# Mutating a minibinder against acylphosphatase

The target was acylphosphatase from Lachnospiraceae.

Target sequence: MANRKLIRQHMKITGRVQGVGFRYRARYAASNLGVTGWVKNEWDGSVALEAQGTIDQIDQMLKLINQSPYIQITWIDRKEVEISTCDTDFHIR

Starting binder: MLKEVKAFLKDMRDKGASKAELEDFMQDFGGLLDKETRKEFERLNKKYKTGKALADALIKFVEKLMQ

Predicted structure:
């Protein structure tokens, strides 16, 4: 199976992830990689990130986000979800 | 940290970010900014009516802080 398979993942990301530029780093990374989806701050201090691309693109996006010395990811809960044919860009919610 | 904030502001300006997007950006970085810097961001937000004007003003302020 080729690594170019399109997948979509819903991620709940915990740690020091709000108020530290996470959502804007995610949008920048997604734009550079061609990842579509969205990112949202949750009321409990976590970040919800839904990303659509190849597994390599999604993993690279997370690496780019994690390059910030101000972001501290302690846990990511990842699950695959249905592909969305309506997403053509990456949005901050 | 100020170098990174400036880079994001320039990218947002170049991409035509709205005032609302810049407001959300400032909030998203708020945990990293000291009180005086946050106050100045709020003052500039009230003063400038467009995303372009606000972005230009924010960039200039951040550049001054970096000197």
């Amino acid at each position: 199976m080729a690594n170019r398979k399109l997948i979509r993942q819903h991620m709940k990301i915990t740690g020091r992830v709000q108020g530290v530029g996470f959502r804007y780093r995610a949008r920048y990374a997604a734009s550079n990689l061609g990842v579509t989806g969205w990112v949202k701050n949750e009321w409990d201090g976590s970040v919800a990130l839904e990303a659509q691309g190849t597994i390599d693109q999604i993993d690279q996006m997370l690496k780019l986000i994690n390059q910030s010395p101000y972001i501290q990811i302690t846990w990511i809960d990842r699950k695959e979800v249905e592909i969305s044919t309506c997403d053509t860009d990456f949005h901050i919610r | 940290m100020l170098k990174e904030v400036k880079a994001f502001l320039k990218d947002m300006r170049d991409k035509g970010a709205s005032k609302a997007e810049l407001e959300d950006f400032m909030q998203d970085f708020g945990g990293l900014l000291d009180k005086e810097t946050r106050k100045e961001f709020e003052r500039l937000n009230k003063k400038y009516k467009t995303g372009k004007a606000l972005a230009d003003a924010l960039i200039k302020f951040v550049e001054k802080l970096m000197q």

Every structure and change in binding described here was predicted by computation, not measured.

1. The starting binder served as the template for T37→V, in its third helix, where the threonine had no lasting contact with the target. In silico, the mutation left affinity about where it was. The valine made no contact either, and binder D28 stopped resting against target G21 at no evident cost. The template stayed the same.

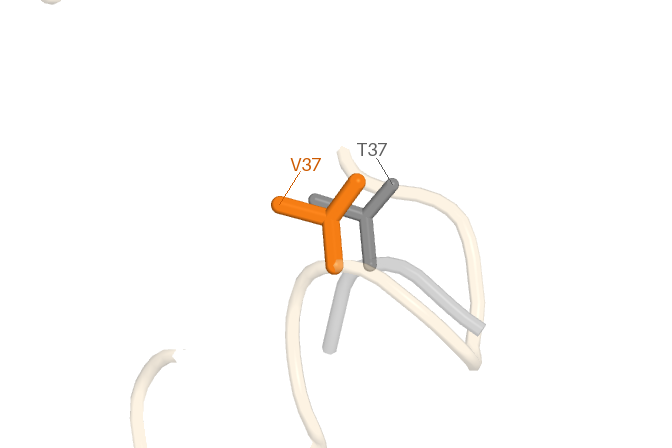
Binder T37→V, with the old side chain gray and the new one orange; target residues, blue in these close-ups, were too distant to draw here. Here and below, any dashes link polar atoms that lie close in one sampled model; the discussion ignores those that don't recur across predictions.

2. F25→D replaced a phenylalanine in the binder's second helix that lay against target Y24. Here's what it did to the binder: it lowered predicted affinity sharply. The mutant could not be placed reliably on the target, so its contacts were unknown. Trading an aromatic ring for a short, charged side chain probably removed the nonpolar surface that the tyrosine leaned on.

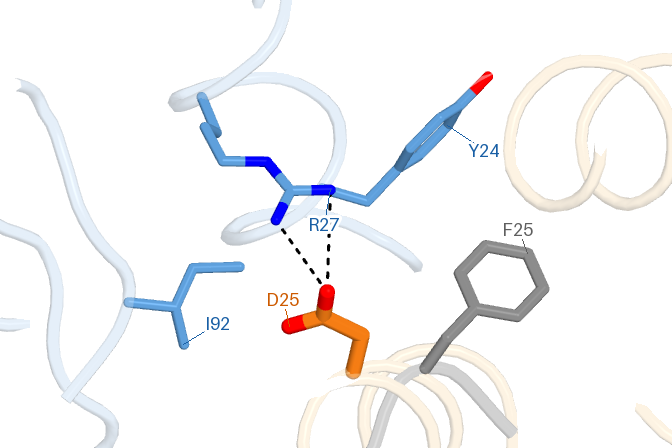
Binder F25→D, with target Y24, R27 and I92.

3. E21→W changed a glutamate in the binder's second helix that was linked to target Y24 by a backbone hydrogen bond. With this mutation, the binder was predicted to hold the target less avidly. No dependable bound structure emerged. The bulky indole may have fitted poorly beside the tyrosine, or the negative charge may have been useful near target R27.

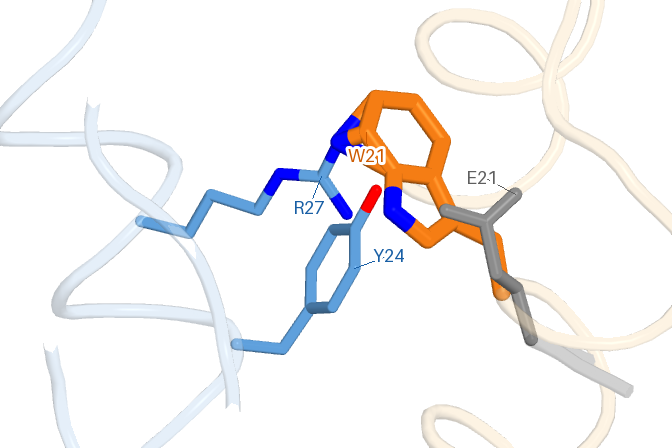
Binder E21→W, with target Y24 and R27.

4. F61→L shrank a residue in the binder's fourth helix that had no regular contact with the target. It seemed from the prediction that this mutant bound more strongly than the template. The leucine also stayed out of the interface, but binder D28 gained a hydrogen bond to target N41. A change in how the binder's helices fitted together may have adjusted the binding face indirectly. This mutant became the template.

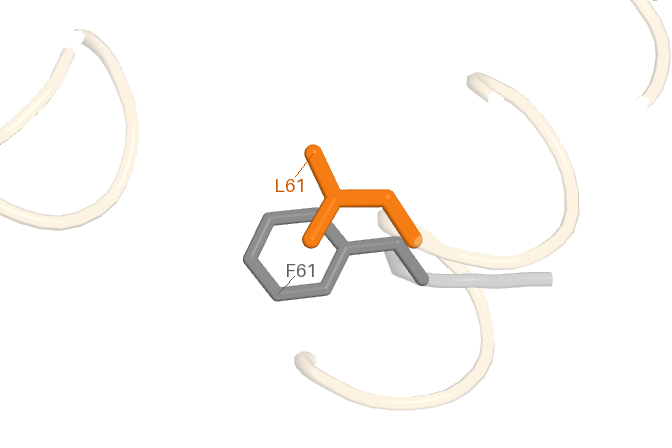
Binder F61→L, with no target residue near enough to draw.

5. D24→N removed the charge from an aspartate in the binder's second helix that formed a salt bridge with target R23 and a hydrogen bond with target Y24. In silico, affinity fell. The asparagine managed only a hydrogen bond to the arginine. Binder F8 also lost touch with target R25, and binder D28 lost its bond to target N41. Since asparagine is nearly the same size as aspartate, the missing charge was the likely cause.

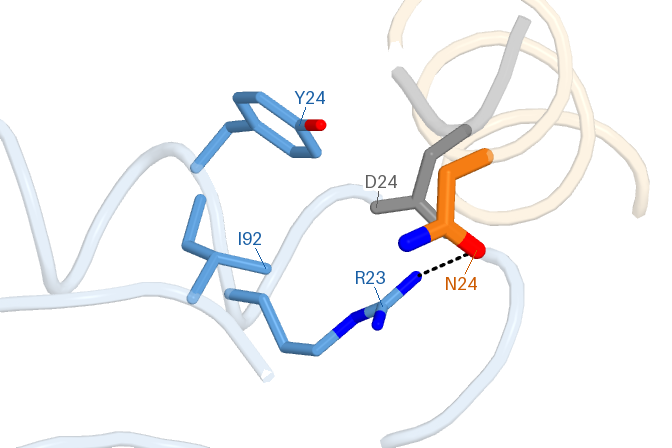
Binder D24→N, with target R23, Y24 and I92.

6. This mutant combined D11→M in the binder's first helix, L33→M in a loop and T37→V in the third helix. None of the old residues touched the target consistently. Here's what the trio did: it reduced predicted affinity. Binder M11 settled against target Y28, while the other new residues stayed clear. Meanwhile, binder F8 parted from target R25, and binder E21 and D28 lost their backbone hydrogen bonds with target Y24 and F22, respectively. Those losses may have outweighed the gain, but no single mutation could be blamed.

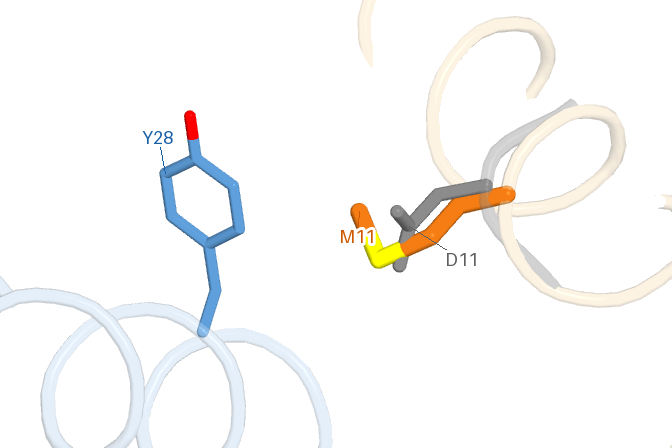
Binder D11→M, with target Y28.

7. T37→V was tried alone on the template carrying L61, where the binder's threonine again lay outside the interface. With this mutation, the binder was expected to bind much as before. The valine found no partner on the target, and nothing shifted elsewhere, so the mutation was not kept. This suggested that it had not caused the previous mutant's decline by itself.

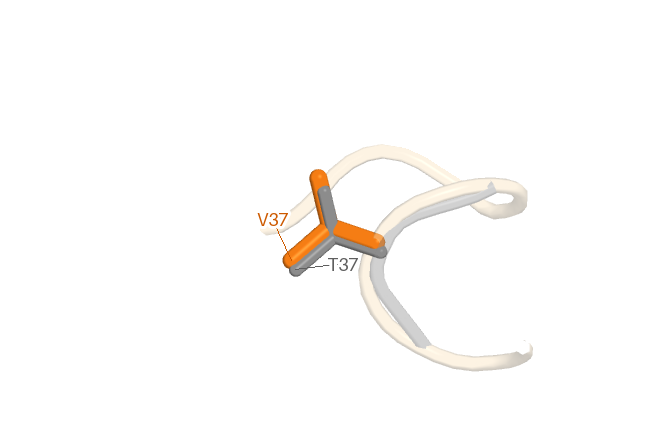
Binder T37→V, with no target residue within drawing distance.

8. D28→Q, G31→N and L32→Y altered the binder's second helix and the following loop. Binder D28 had nestled against the target stretch from V20 to Y24, hydrogen bonding to its backbone, pairing with the charge of R23 and also bonding to N41. Binder G31 had shared a backbone hydrogen bond with target G19, and binder L32 had leaned on target V20 and Y70. The modelled mutant seemed to bind far less strongly than the template. It had no trustworthy bound arrangement. Losing the well-connected aspartate was a plausible cause, though the larger loop residues could also have interfered.

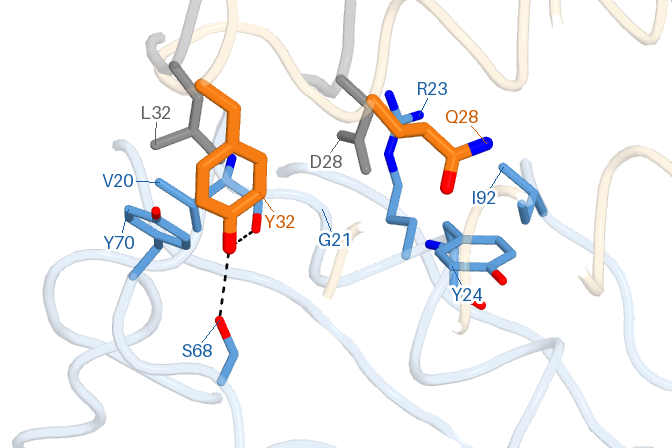
Binder D28→Q and L32→Y, with target residues including V20, G21, R23, Y24 and Y70.

9. M12→Y replaced a methionine in the binder's first helix that rested on target Y24. In silico, the mutation lowered affinity. The new tyrosine kept that packing, added a hydrogen bond to the same residue and reached target R27, while binder F29 also met target Y24. However, the backbone hydrogen bonds from binder E21 to target Y24 and from binder D28 to target F22 disappeared. The rigid ring may have won its contacts by nudging more valuable ones out of place.

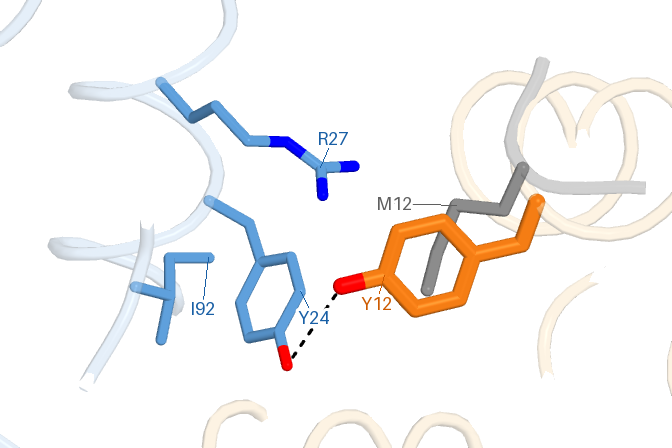
Binder M12→Y, with target Y24, R27 and I92.

10. D11→M returned, this time with Q27→E in the binder's second helix and G31→I in the adjoining loop. Binder D11 had no stable partner, Q27 only grazed target G19, and G31 bonded to that glycine backbone to backbone. With these mutations, the binder was predicted to bind more avidly. Binder M11 lay against target Y28, and E27 still just brushed target G19. Binder I31 made no lasting contact, but its neighbor G30 took over the backbone bond. Binder F29 replaced F8 against target R25, while binder M12 and E21 lost their respective packing and backbone bond with target Y24. Methionine suits an aromatic face, but that contact had also appeared in mutant 6, so the gain could not be assigned to it. All three mutations entered the template.

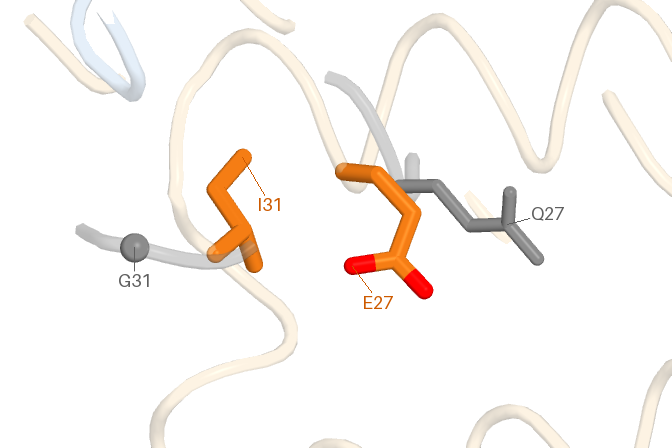
Binder G31→I and Q27→E, with the old binder laid onto the new pose and no target residue close enough to draw.

11. D24→I put a branched, nonpolar side chain in place of the binder aspartate that paired with target R23 and hydrogen bonded to target Y24. It seemed from the calculation that this mutant bound much more weakly than the template. The isoleucine gave up both interactions and rested on target I92 instead. Binder M12 regained target Y24, and binder D28 bonded to that tyrosine's backbone, but these did not compensate. As with asparagine, the result pointed to a need for negative charge beside target R23.

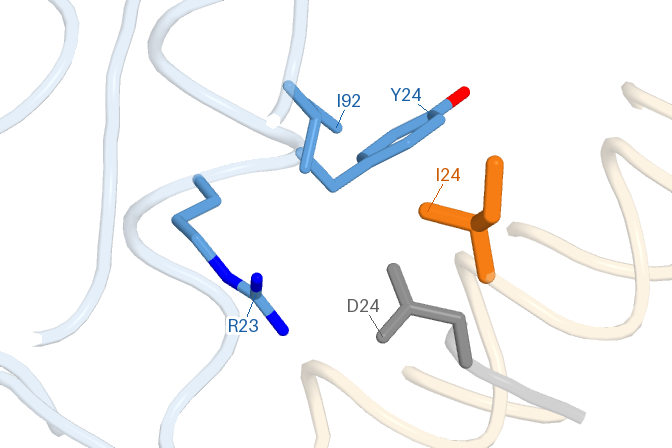
Binder D24→I, with target R23, Y24 and I92.

12. T37→V was made on the updated template, where the binder's threonine still had no steady partner on the target. In silico, it raised affinity. The valine remained out of contact, yet binder M12 recovered its packing against target Y24, and binder E21 its backbone hydrogen bond to the same residue. The effect was presumably indirect and dependent on the surrounding sequence: the earlier templates, where this mutation made little difference, already had both contacts. V37 was carried forward.

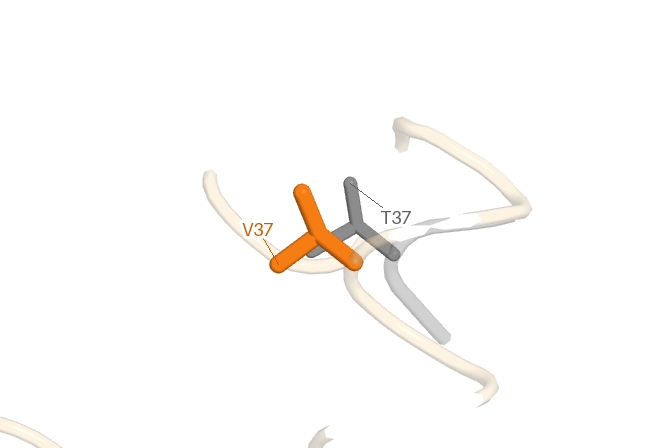
Binder T37→V, with no target residue nearby to show.

13. K15→M, E21→R and D28→E came together. Binder K15, in the first helix, had no regular contact. Binder E21 by now lay against target Y24, kept its backbone bond there and formed a salt bridge with target R27, while binder D28 held its network with target V20 to Y24 and N41. Here's what the combination did: it cut predicted affinity steeply. No reliable complex was obtained. Arginine could have repelled target R27, and glutamate may have been too long for the aspartate's niche, but neither effect was isolated.

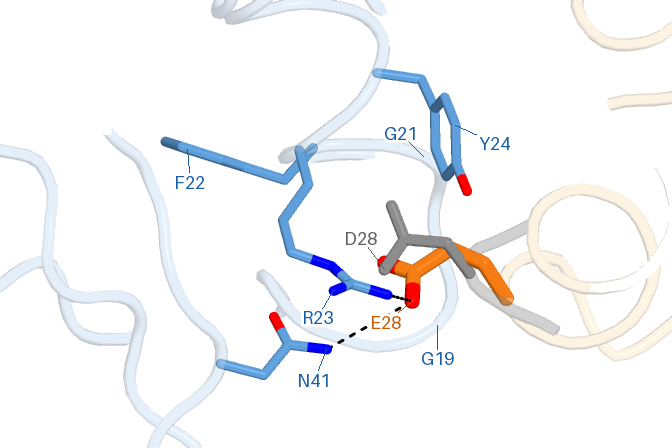
Binder D28→E, with target G19, G21, F22, R23, Y24 and N41.

14. M1→I changed the binder's first residue, which lay against target Y70 and made a backbone hydrogen bond to it. With this mutation, the binder was expected to bind far less avidly. The isoleucine preserved both contacts, so the local picture did not explain the drop. Farther away, binder M12 let go of target Y24 and binder E21 lost its salt bridge with target R27, perhaps because the branched side chain shifted how the binder sat.

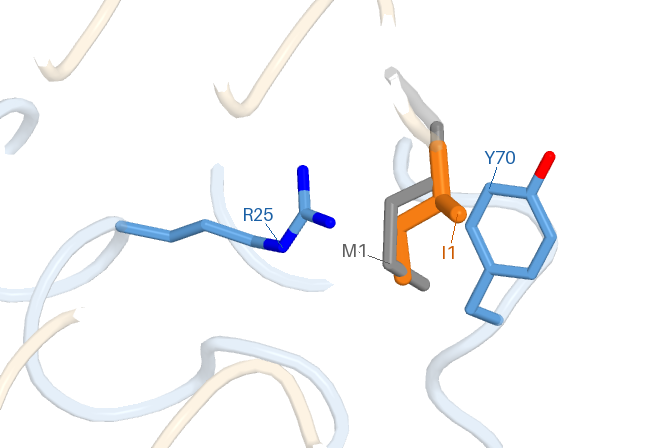
Binder M1→I, with target R25 and Y70.

15. E21→F, D28→E and F29→N all fell in the binder's second helix. Binder E21 had engaged target Y24 and R27, D28 had gripped target V20 to Y24 and N41, and F29 had covered target G21 and R25. In the model, this mutant seemed to bind much less strongly than the template. Its position on the target was too uncertain to read contacts from. A lost salt bridge, a lengthened acid and a missing aromatic ring could each have contributed.

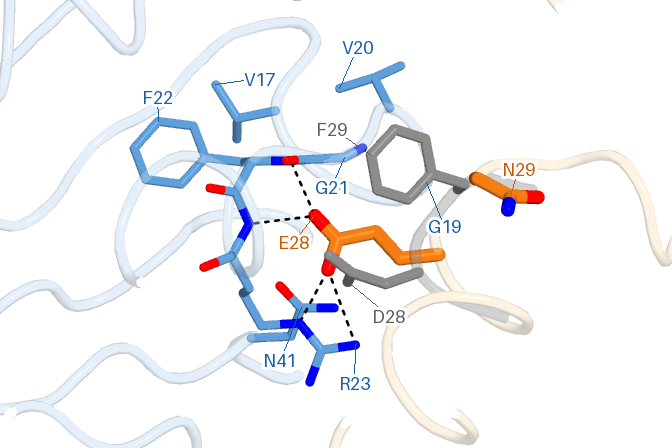
Binder D28→E and F29→N, with target residues including V20, G21, F22, R23 and N41.

16. E4→K reversed the charge of a glutamate in the binder's first helix that formed a salt bridge with target R25. In silico, affinity dropped a long way. The mutant yielded no dependable bound structure. The simplest reading was that lysine turned an attraction to the arginine into a repulsion.

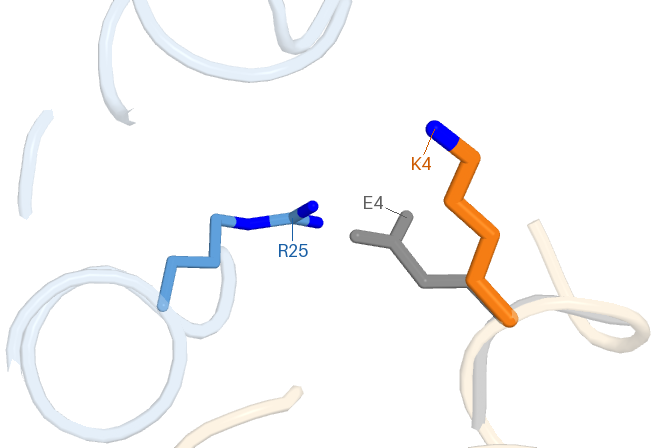
Binder E4→K, laid onto the earlier design's pose, with target R25.

The best design overall was mutant 12, which carried D11→M, Q27→E, G31→I, T37→V and F61→L. It was predicted to bind far better than the starting binder, and its interface was modelled with confidence.

Final binder: MLKEVKAFLKMMRDKGASKAELEDFMEDFGILLDKEVRKEFERLNKKYKTGKALADALIKLVEKLMQ

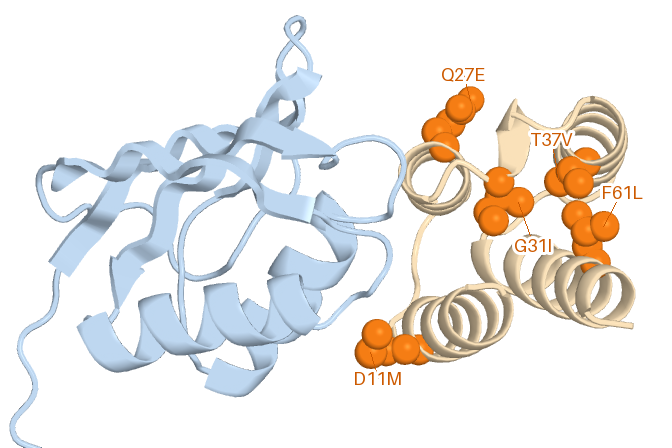
The final complex, with the target pale blue, the binder pale orange and the side chains that differ from the start as orange spheres.

Against this target, the predictions favored a binder that met arginines with acids: binder E4 at target R25, binder E21 at target R27, and binder D24 and D28 at target R23. Single mutations supported the choices at positions 4, 21 and 24. Binder D28 also bonded to the target's backbone from V20 to R23 and to target N41. Every mutant that replaced it fared much worse, even with glutamate, although each carried other mutations too.

The predictions also favored aromatic or flexible nonpolar side chains around the target's tyrosines. Binder F8, M12 and F25 surrounded target Y24, binder F8 and M11 met target Y28, and binder M1 lay on target Y70, with binder F29 covering target G21 and R25 nearby. Away from the interface, they favored leucine at binder position 61 and, in the later template only, valine at 37.

They argued against neutralizing or reversing the interface acids, putting a charge at binder position 25, and swapping binder M1 for isoleucine or M12 for tyrosine. A new contact alone did not ensure better predicted binding, particularly when it came at the expense of existing salt bridges or hydrogen bonds.